The target is a PIN-family toxin from a Bacteroidales toxin-antitoxin system. The site is a largely helical surface with a few flanking loop residues, and the binder is an antibody Fv.

Target sequence: MKVFLDTNVLVDYLNKREPFFEDAASIIGICLSGQVKGVLSALSVVNAAYIMRKAYTKDSLMAKMEWLATAFEISPINRQTIHDALTSRAADFEDAVQCFSAVQSRSDLILTRDKSGFNGLVLPVMTPAEFLARCAE

Starting design: VH: QVQLQESGPGLVKPSQTLSLTCSFSGFSESDSNYGDGWIRQPSGKGLEWLAHIYNLGSTDYNPSLKSRLTISKDTSKNQVSLKITSVTAADTAVYFCARDKIKKPEDNSWGQGTLVTVSS VL: DIQMTQSTSSLSASVGDRVTITCRASQSTRIEVNWYQQKPGKAVKLLIYWASRLASGVPSRFSGSGSGTDYTLTISSLQQEDFATYFCQQLLFFTPTFGQGTKLEIK

Folding the sequences together gives this model.
Amino acid sequence: MKVFLDTNVLVDYLNKREPFFEDAASIIGICLSGQVKGVLSALSVVNAAYIMRKAYTKDSLMAKMEWLATAFEISPINRQTIHDALTSRAADFEDAVQCFSAVQSRSDLILTRDKSGFNGLVLPVMTPAEFLARCAE
Amino acid sequence: QVQLQESGPGLVKPSQTLSLTCSFSGFSESDSNYGDGWIRQPSGKGLEWLAHIYNLGSTDYNPSLKSRLTISKDTSKNQVSLKITSVTAADTAVYFCARDKIKKPEDNSWGQGTLVTVSS
Amino acid sequence: DIQMTQSTSSLSASVGDRVTITCRASQSTRIEVNWYQQKPGKAVKLLIYWASRLASGVPSRFSGSGSGTDYTLTISSLQQEDFATYFCQQLLFFTPTFGQGTKLEIK
């Protein structure tokens, strides 16, 4: 099983953002253990670096980005991704780009705190809490 | 299996810069998905992480010591180095280098350590 | 940072005993935890990674378990060479942190 992480799940982990940090950290741990295969879009990596630019020095931030690119599969964003996102007429263009990036990596599931940007697109969507509850079963 | 060997001065005077080198030899790695780092242990005390350097050259440091630390690598010599400025007696410790395999932690490896004493 | 606490600093046991060493994380998460063995004058040796998996070349008498905040290292039948100090380490954040260590001594 291959799970795609929304940018916000990644940022919850990197910024220790309560109350979301524990679920985000558990998702990261499950991906690192190989229980599931974790995927980040190239867009998520760039957005996380931008969002976090004031929380870390430049060098420390780059070390975190290198770690992420080593630990996770990075899904591409290319002409097909943009074409599919535009054609979908999704209300949230960035979420649509993430969704179609996830399709190109053959992800099975998108993990996000806010499903609204992904509803009605082409992949199943769960919150981190819902996914973790299913892993406990 | 990669082998790690620390090299250091043994004795350093207070206020000077401590320079350490880790040399890598033996089994050749087939991938570059690792971070190399330094850990120290003062006598009778616990382990303290100092710094990492990753394959592409990104560096990260223990925040409490960051202003005094510099980690670097020389890929042509297969070496990783650490410098600690303005040393005091509190920097007396055994210094270890280690290679952390990010997705293959079963292959993580440490050197045997080198003692550095900071004394007049 | 996630703090790792080993509340027992020293433990006495005999050859053949079953020994359990514990480590607690400061946050209730699925933290990947490593266990290390340290002997005086020797390189630190990885025993357990990802809480429960044996590192290369480690005897099967060593095992690890736990999740959330509570982690254990178990030696099922203690051998003479197992008298050492044992450390836990967390890896989920980019600043590794270590437990204070538990010294396993001959009784």

However plausible they look, all the structures and binding effects here are computed, not measured. Numbering runs sequentially along each chain. Binder residues are marked VH or VL, and unmarked residues belong to the target. Each round is built on and compared with the template, the best design so far.

## Round 1: VH 54

The swap VH Y54N replaces a CDR-H2 tyrosine that lies against target A63 and E66. The variant ranks far worse and cannot be placed reliably on the target. Asparagine is probably too small and polar to cover that stretch of helix.

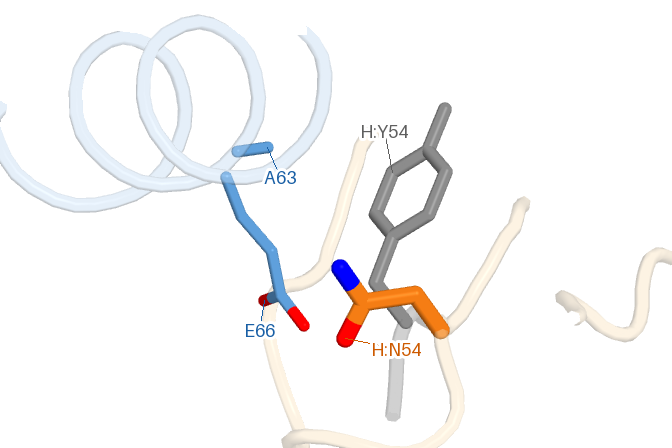
VH Y54N is laid onto the template's pose near A63 and E66, with the old side chain gray, the new one orange and target residues blue. Each close-up shows one of several predicted models, with close polar atoms joined by dashes; only those that persist from model to model count as bonds in the text.

## Round 2: VH 59

VH T59D changes a threonine that only grazes target D59, S60 and A63. Computed binding drops steeply, leaving no dependable model of the complex. Repulsion between the new carboxylate and target D59 is a likely cause.

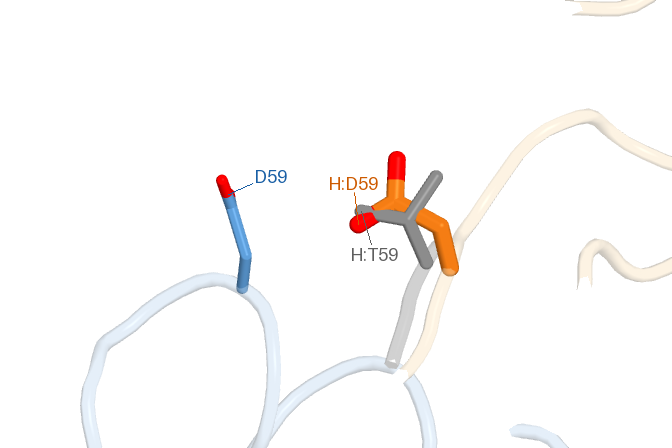
VH T59D is overlaid on the template's pose beside target D59.

## Round 3: VL 93 and 94

In CDR-L3, VL F93Y and VL F94Y each add a hydroxyl. The first ring rests on target Y13, the second on L14, K64 and W67. The pair brings a large predicted loss, and the docking becomes uncertain. Burying a hydroxyl without a partner may be the cost, at either position or both.

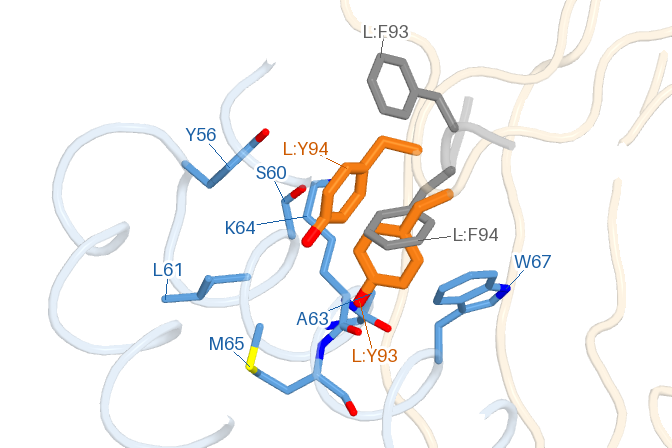
VL F93Y and VL F94Y are superposed on the template's pose with target Y56, S60, L61, A63, K64, M65 and W67.

## Round 4: VH 55 and 102, VL 29

This round combines VH N55D, VH I102L and VL T29D. The asparagine's backbone hydrogen-bonds to target E66, the isoleucine sits against W67, T70 and A71, and the threonine meets E22 and A25. The set is predicted to be very damaging, and no trustworthy complex emerges. Both aspartates would lie near target glutamates, which suggests repulsion, though the leucine could also fit poorly.

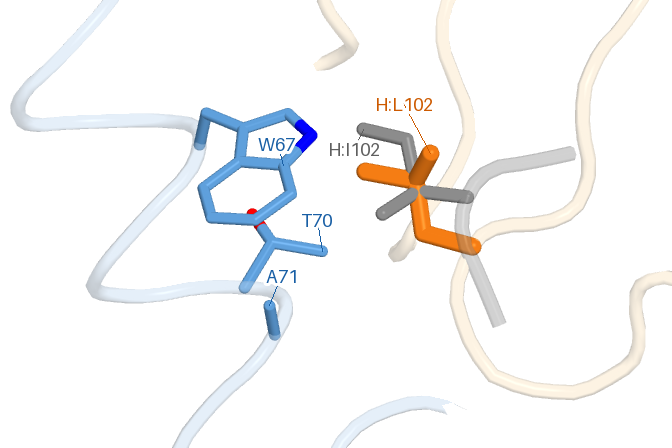
VH I102L is shown with target W67, T70 and A71.

## Round 5: VL 32

VL E32W replaces a CDR-L1 glutamate that just brushes target G29 and S33. It ranks better and becomes the template. The tryptophan lies across A25, I28, G29 and L32 and hydrogen-bonds to the A25 backbone, while VL F94 picks up Y13. Having no side chain, G29 probably leaves a shallow hollow between hydrophobic neighbours, better suited to an indole than to a carboxylate.

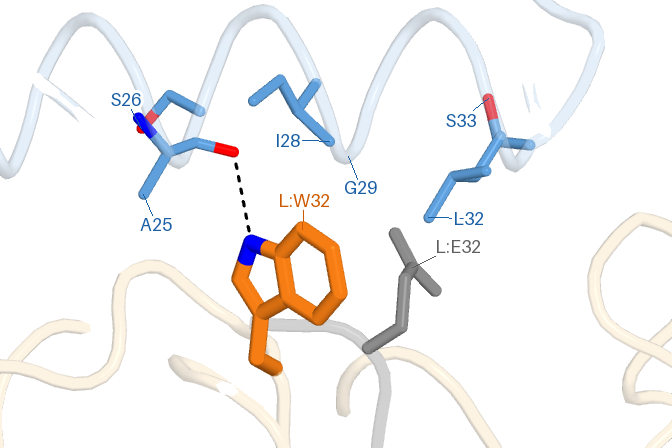
VL E32W is shown with target A25, S26, I28, G29, L32 and S33.

## Round 6: VH 102, VL 53 and 94

The swaps are VH I102V, VL R53S and VL F94I. The old isoleucine contacts target W67, T70 and A71, the arginine skims S33 and Q35, and the phenylalanine touches Y13, L14, K64 and W67. Together they rank far worse.

VH V102 no longer reaches W67, VL S53 has no stable contact, and VL I94 gives up Y13 and L14 for A63. VH Y54 also leaves W67 and VH S58 loosens on E66, although VH T59 gains a hydrogen bond to target D59. Thinner hydrophobic packing around W67 is the likeliest explanation.

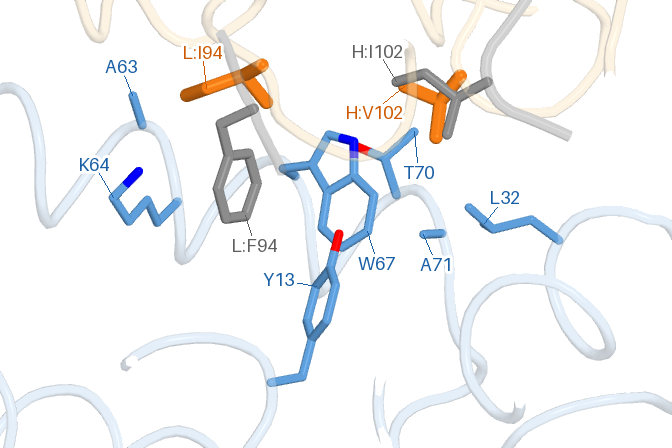
VL F94I and VH I102V appear with target Y13, L32, A63, K64, W67, T70 and A71.

## Round 7: VH 56, VL 53

VH L56K comes with VL R53G. The leucine leans on target E66 and hydrogen-bonds to it through the backbone, while the arginine sits at the rim near S33 and Q35. The pair is predicted to weaken binding greatly. With no reliable placement, the contacts cannot say which swap is responsible.

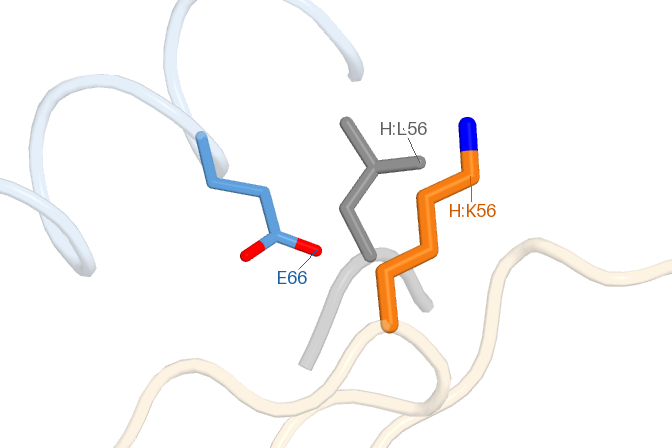
VH L56K is shown beside target E66.

## Round 8: VH 33, 54 and 58

Next come VH N33T, VH Y54F and VH S58R. The asparagine touches target T70, the tyrosine covers A63, E66 and W67, and the serine fits against A63 and E66, bonding to the latter through backbone and hydroxyl. Computed binding goes down.

VH T33 keeps T70, but VH F54 retains only A63. VH R58 lies along M62 and A63 and forms a salt bridge with target D59, to which VH T59 now hydrogen-bonds. These additions apparently do not repay the lost hold on E66.

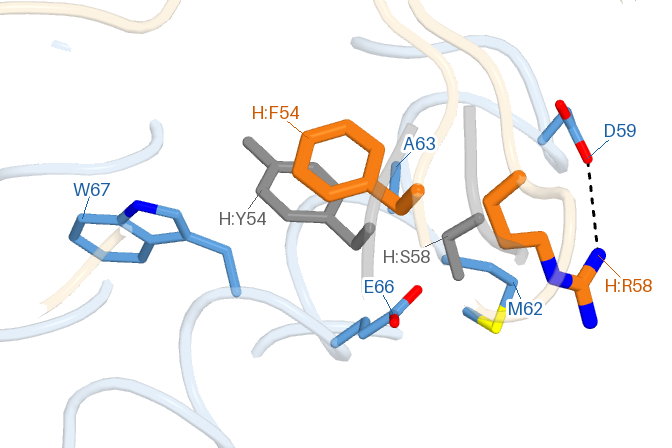
VH S58R and VH Y54F appear with target D59, M62, A63, E66 and W67.

## Round 9: VH 55 and 107

VH N55P replaces the asparagine whose backbone bonds to target E66, and VH D107N neutralizes a CDR-H3 residue with no lasting target contact. The result is a predicted gain, and both swaps join the template.

The proline only grazes E66, VH N107 stays off the target, and VH N33 loses T70. However, VH K104 now makes a backbone-to-backbone hydrogen bond with L32 and rests on S33. The benefit may therefore be indirect, through loop shape, and cannot be assigned to either swap alone.

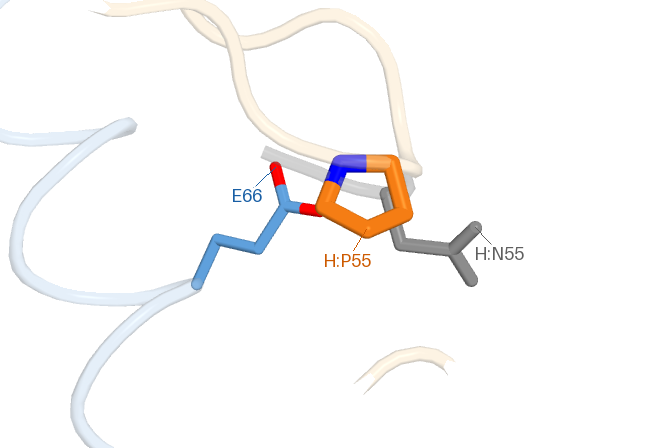
VH N55P is shown beside target E66.

## Round 10: VH 55

VH P55K puts a lysine where the proline lightly touches target E66. It ranks far worse. The backbone bond to E66 returns, as do the VH N33 contact with T70 and the VL W32 bond to A25, but no salt bridge forms and VH K104 lets go of L32 and S33. Proline's rigidity seems to be worth more here than a hydrogen bond.

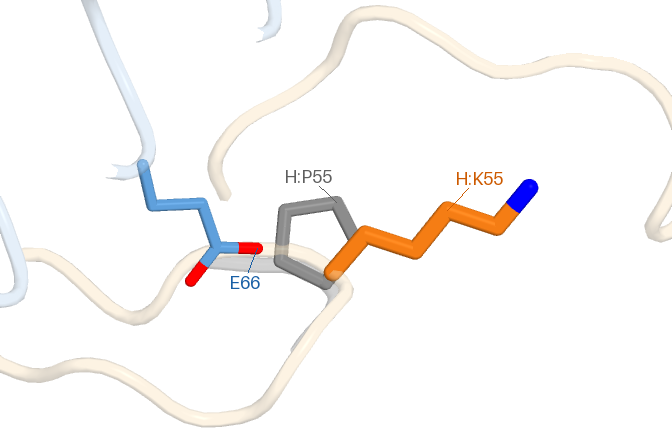
VH P55K is shown beside target E66.

## Round 11: VL 93

VL F93N removes a ring that by now contacts target Y13, L14, K16, F21 and Y56. This is a predicted loss. The asparagine keeps only K16, and VH K104 slips off S33. A small amide presumably cannot fill this largely aromatic pocket.

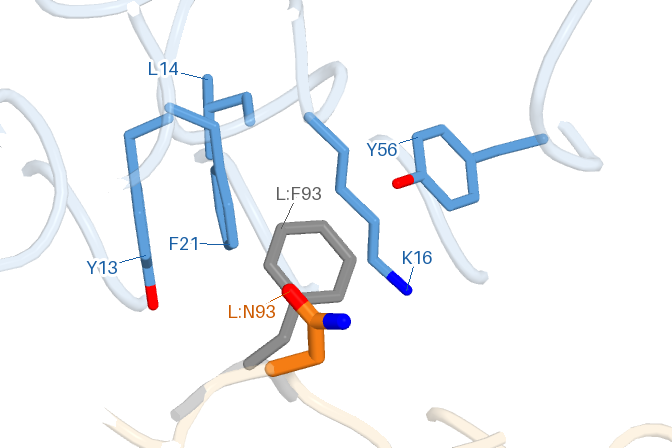
VL F93N is shown with target Y13, L14, K16, F21 and Y56.

## Round 12: VH 55 and 56, VL 93

VH P55R and VH L56N alter neighbours of target E66, while VL F93W enlarges the ring beside Y13 and F21. Computed binding falls sharply, and the Fv finds no convincing position. Lost loop rigidity, lost leucine packing or an overfilled pocket could each contribute.

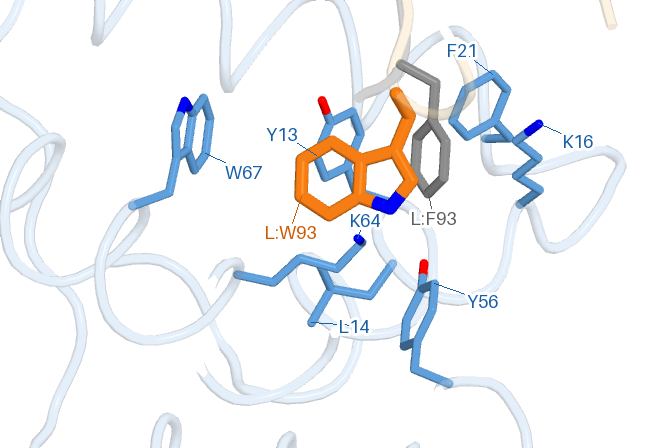
VL F93W is laid onto the template's pose with target Y13, L14, K16, F21, Y56, K64 and W67.

## Round 13: VH 54

VH Y54L trades the tyrosine over target A63 and E66 for an aliphatic side chain. It is predicted to weaken binding. Leucine touches both residues and W67 too, though VH K104 loses S33, so the local contacts do not explain the result. A broad, flat ring may simply fit better.

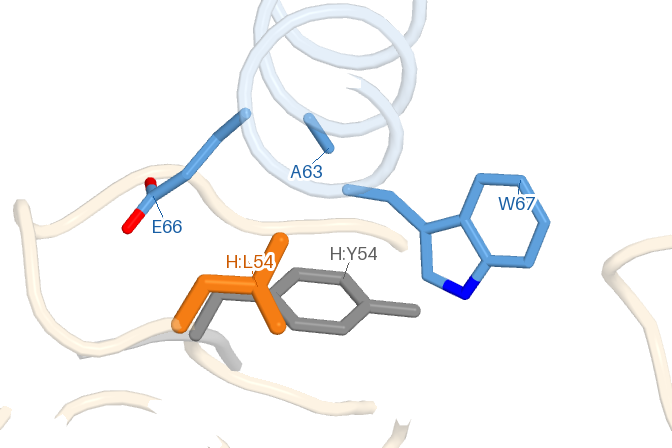
VH Y54L is shown with target A63, E66 and W67.

## Round 14: VH 32 and 58

VH S32I changes a serine that skims target T70, and VH S58R changes the one tucked against A63 and bonded to E66. The predicted loss is large, with no credible docking. Arginine at VH 58 also featured in round 8, which casts suspicion on it, but neither round isolates it.

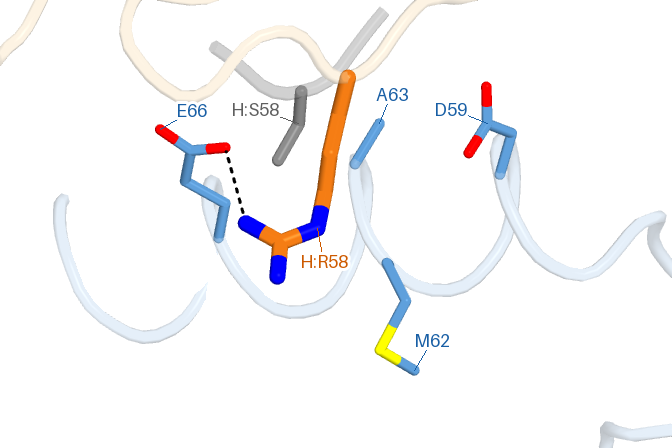
VH S58R is shown with target D59, M62, A63 and E66.

## Round 15: VH 60 and 107, VL 93

Here the swaps are VH D60E, VH N107D and VL F93L. The old aspartate engages target S60 and A63 and pairs with K64, the asparagine is off the interface, and the phenylalanine fills the pocket by Y13. The variant ranks far worse.

VH E60 preserves the aspartate's contacts and VH D107 makes none, but VL L93 holds only K16 and F21. VL F94 also loses Y13, and VH K104 loses L32 and S33. An underfilled pocket and a shifted CDR-H3 are both plausible causes.

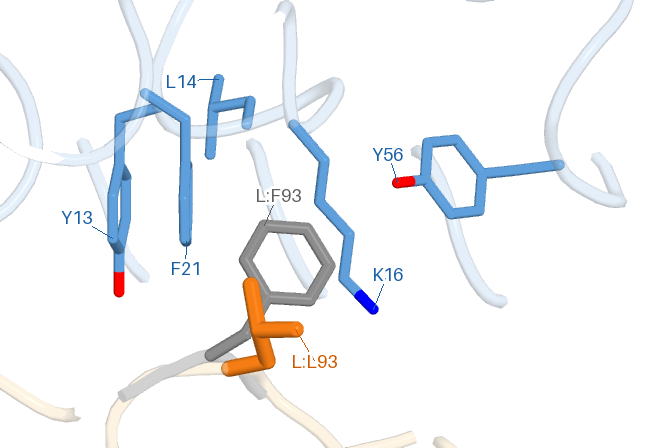
VL F93L is shown with target Y13, L14, K16, F21 and Y56.

## Round 16: VH 35 and 104, VL 30

VH G35V, VH K104A and VL R30K arrive together. The glycine has no stable target contact, the lysine meets L32 and S33, and the arginine forms salt bridges with E22 and D23 and hydrogen bonds to S26 and the E22 backbone. The set is predicted to be advantageous and is carried into the template.

VH A104 keeps the backbone bond to L32 without touching S33, and VL K30 holds only E22, still by a salt bridge. VH V35 stays clear of the target. These contacts do not explain the gain, though the valine might steady the binder internally.

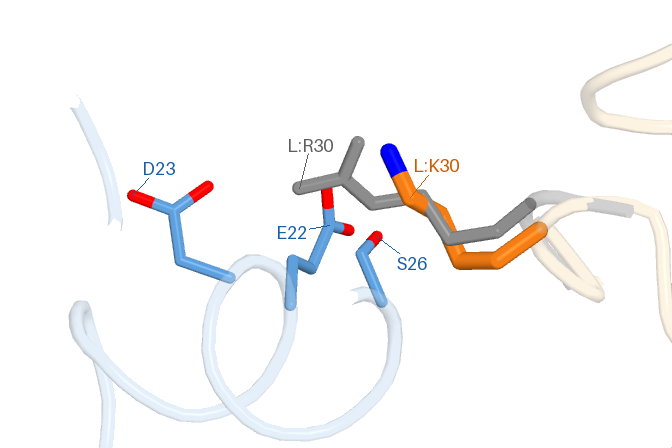
VL R30K is shown with target E22, D23 and S26.

## Round 17: VL 28

VL S28R lengthens a CDR-L1 residue that just reaches target E22. The swap is predicted to be tolerated, ranking about the same, and the template is unchanged. The arginine forms a salt bridge with E22, which perhaps adds little because VL K30 already pairs with that charge.

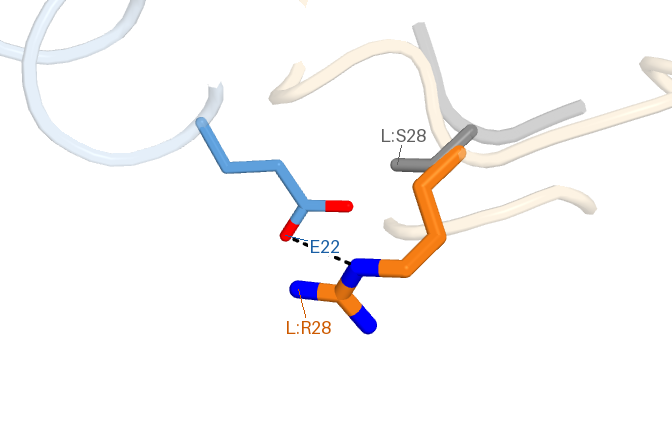
VL S28R is shown beside target E22.

## What the predictions favor

The best design is the round 16 template, which ranks far better than the start and has a confidently modelled interface. It carries VH G35V, N55P, K104A and D107N, with VL R30K and E32W.

Final design: VH: QVQLQESGPGLVKPSQTLSLTCSFSGFSESDSNYVDGWIRQPSGKGLEWLAHIYPLGSTDYNPSLKSRLTISKDTSKNQVSLKITSVTAADTAVYFCARDKIKAPENNSWGQGTLVTVSS VL: DIQMTQSTSSLSASVGDRVTITCRASQSTKIWVNWYQQKPGKAVKLLIYWASRLASGVPSRFSGSGSGTDYTLTISSLQQEDFATYFCQQLLFFTPTFGQGTKLEIK

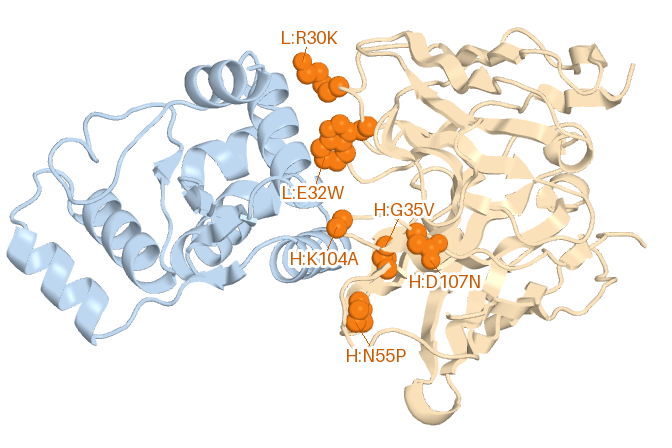
The whole final complex shows the target in pale blue and the binder in pale orange, with side chains that differ from the start as orange spheres.

The predictions favor broad hydrophobic cover of this site. That means tryptophan at VL 32 over target I28, G29 and L32, the only gain traced to a single swap, with VL W50 alongside. It also means phenylalanines at VL 93 and 94 spanning Y13, L14, F21 and W67, and isoleucine at VH 102 against W67, T70 and A71.

Around target E66, the favored arrangement is VH Y54, L56 and S58, supplying a ring, aliphatic packing and hydrogen bonds, with proline at VH 55. Salt bridges join VH D60 to K64 and VL K30 to E22, while VH 104 reaches L32 through its backbone, for which alanine suffices.

The predictions disfavor an acid at VH 59, smaller side chains at VH 54 or VL 93, and lysine in place of VH P55. With less certainty, since the swaps came in groups, they also argue against adding hydroxyls to the CDR-L3 rings, trimming the packing around W67, or placing long basic side chains at VH 56 and 58.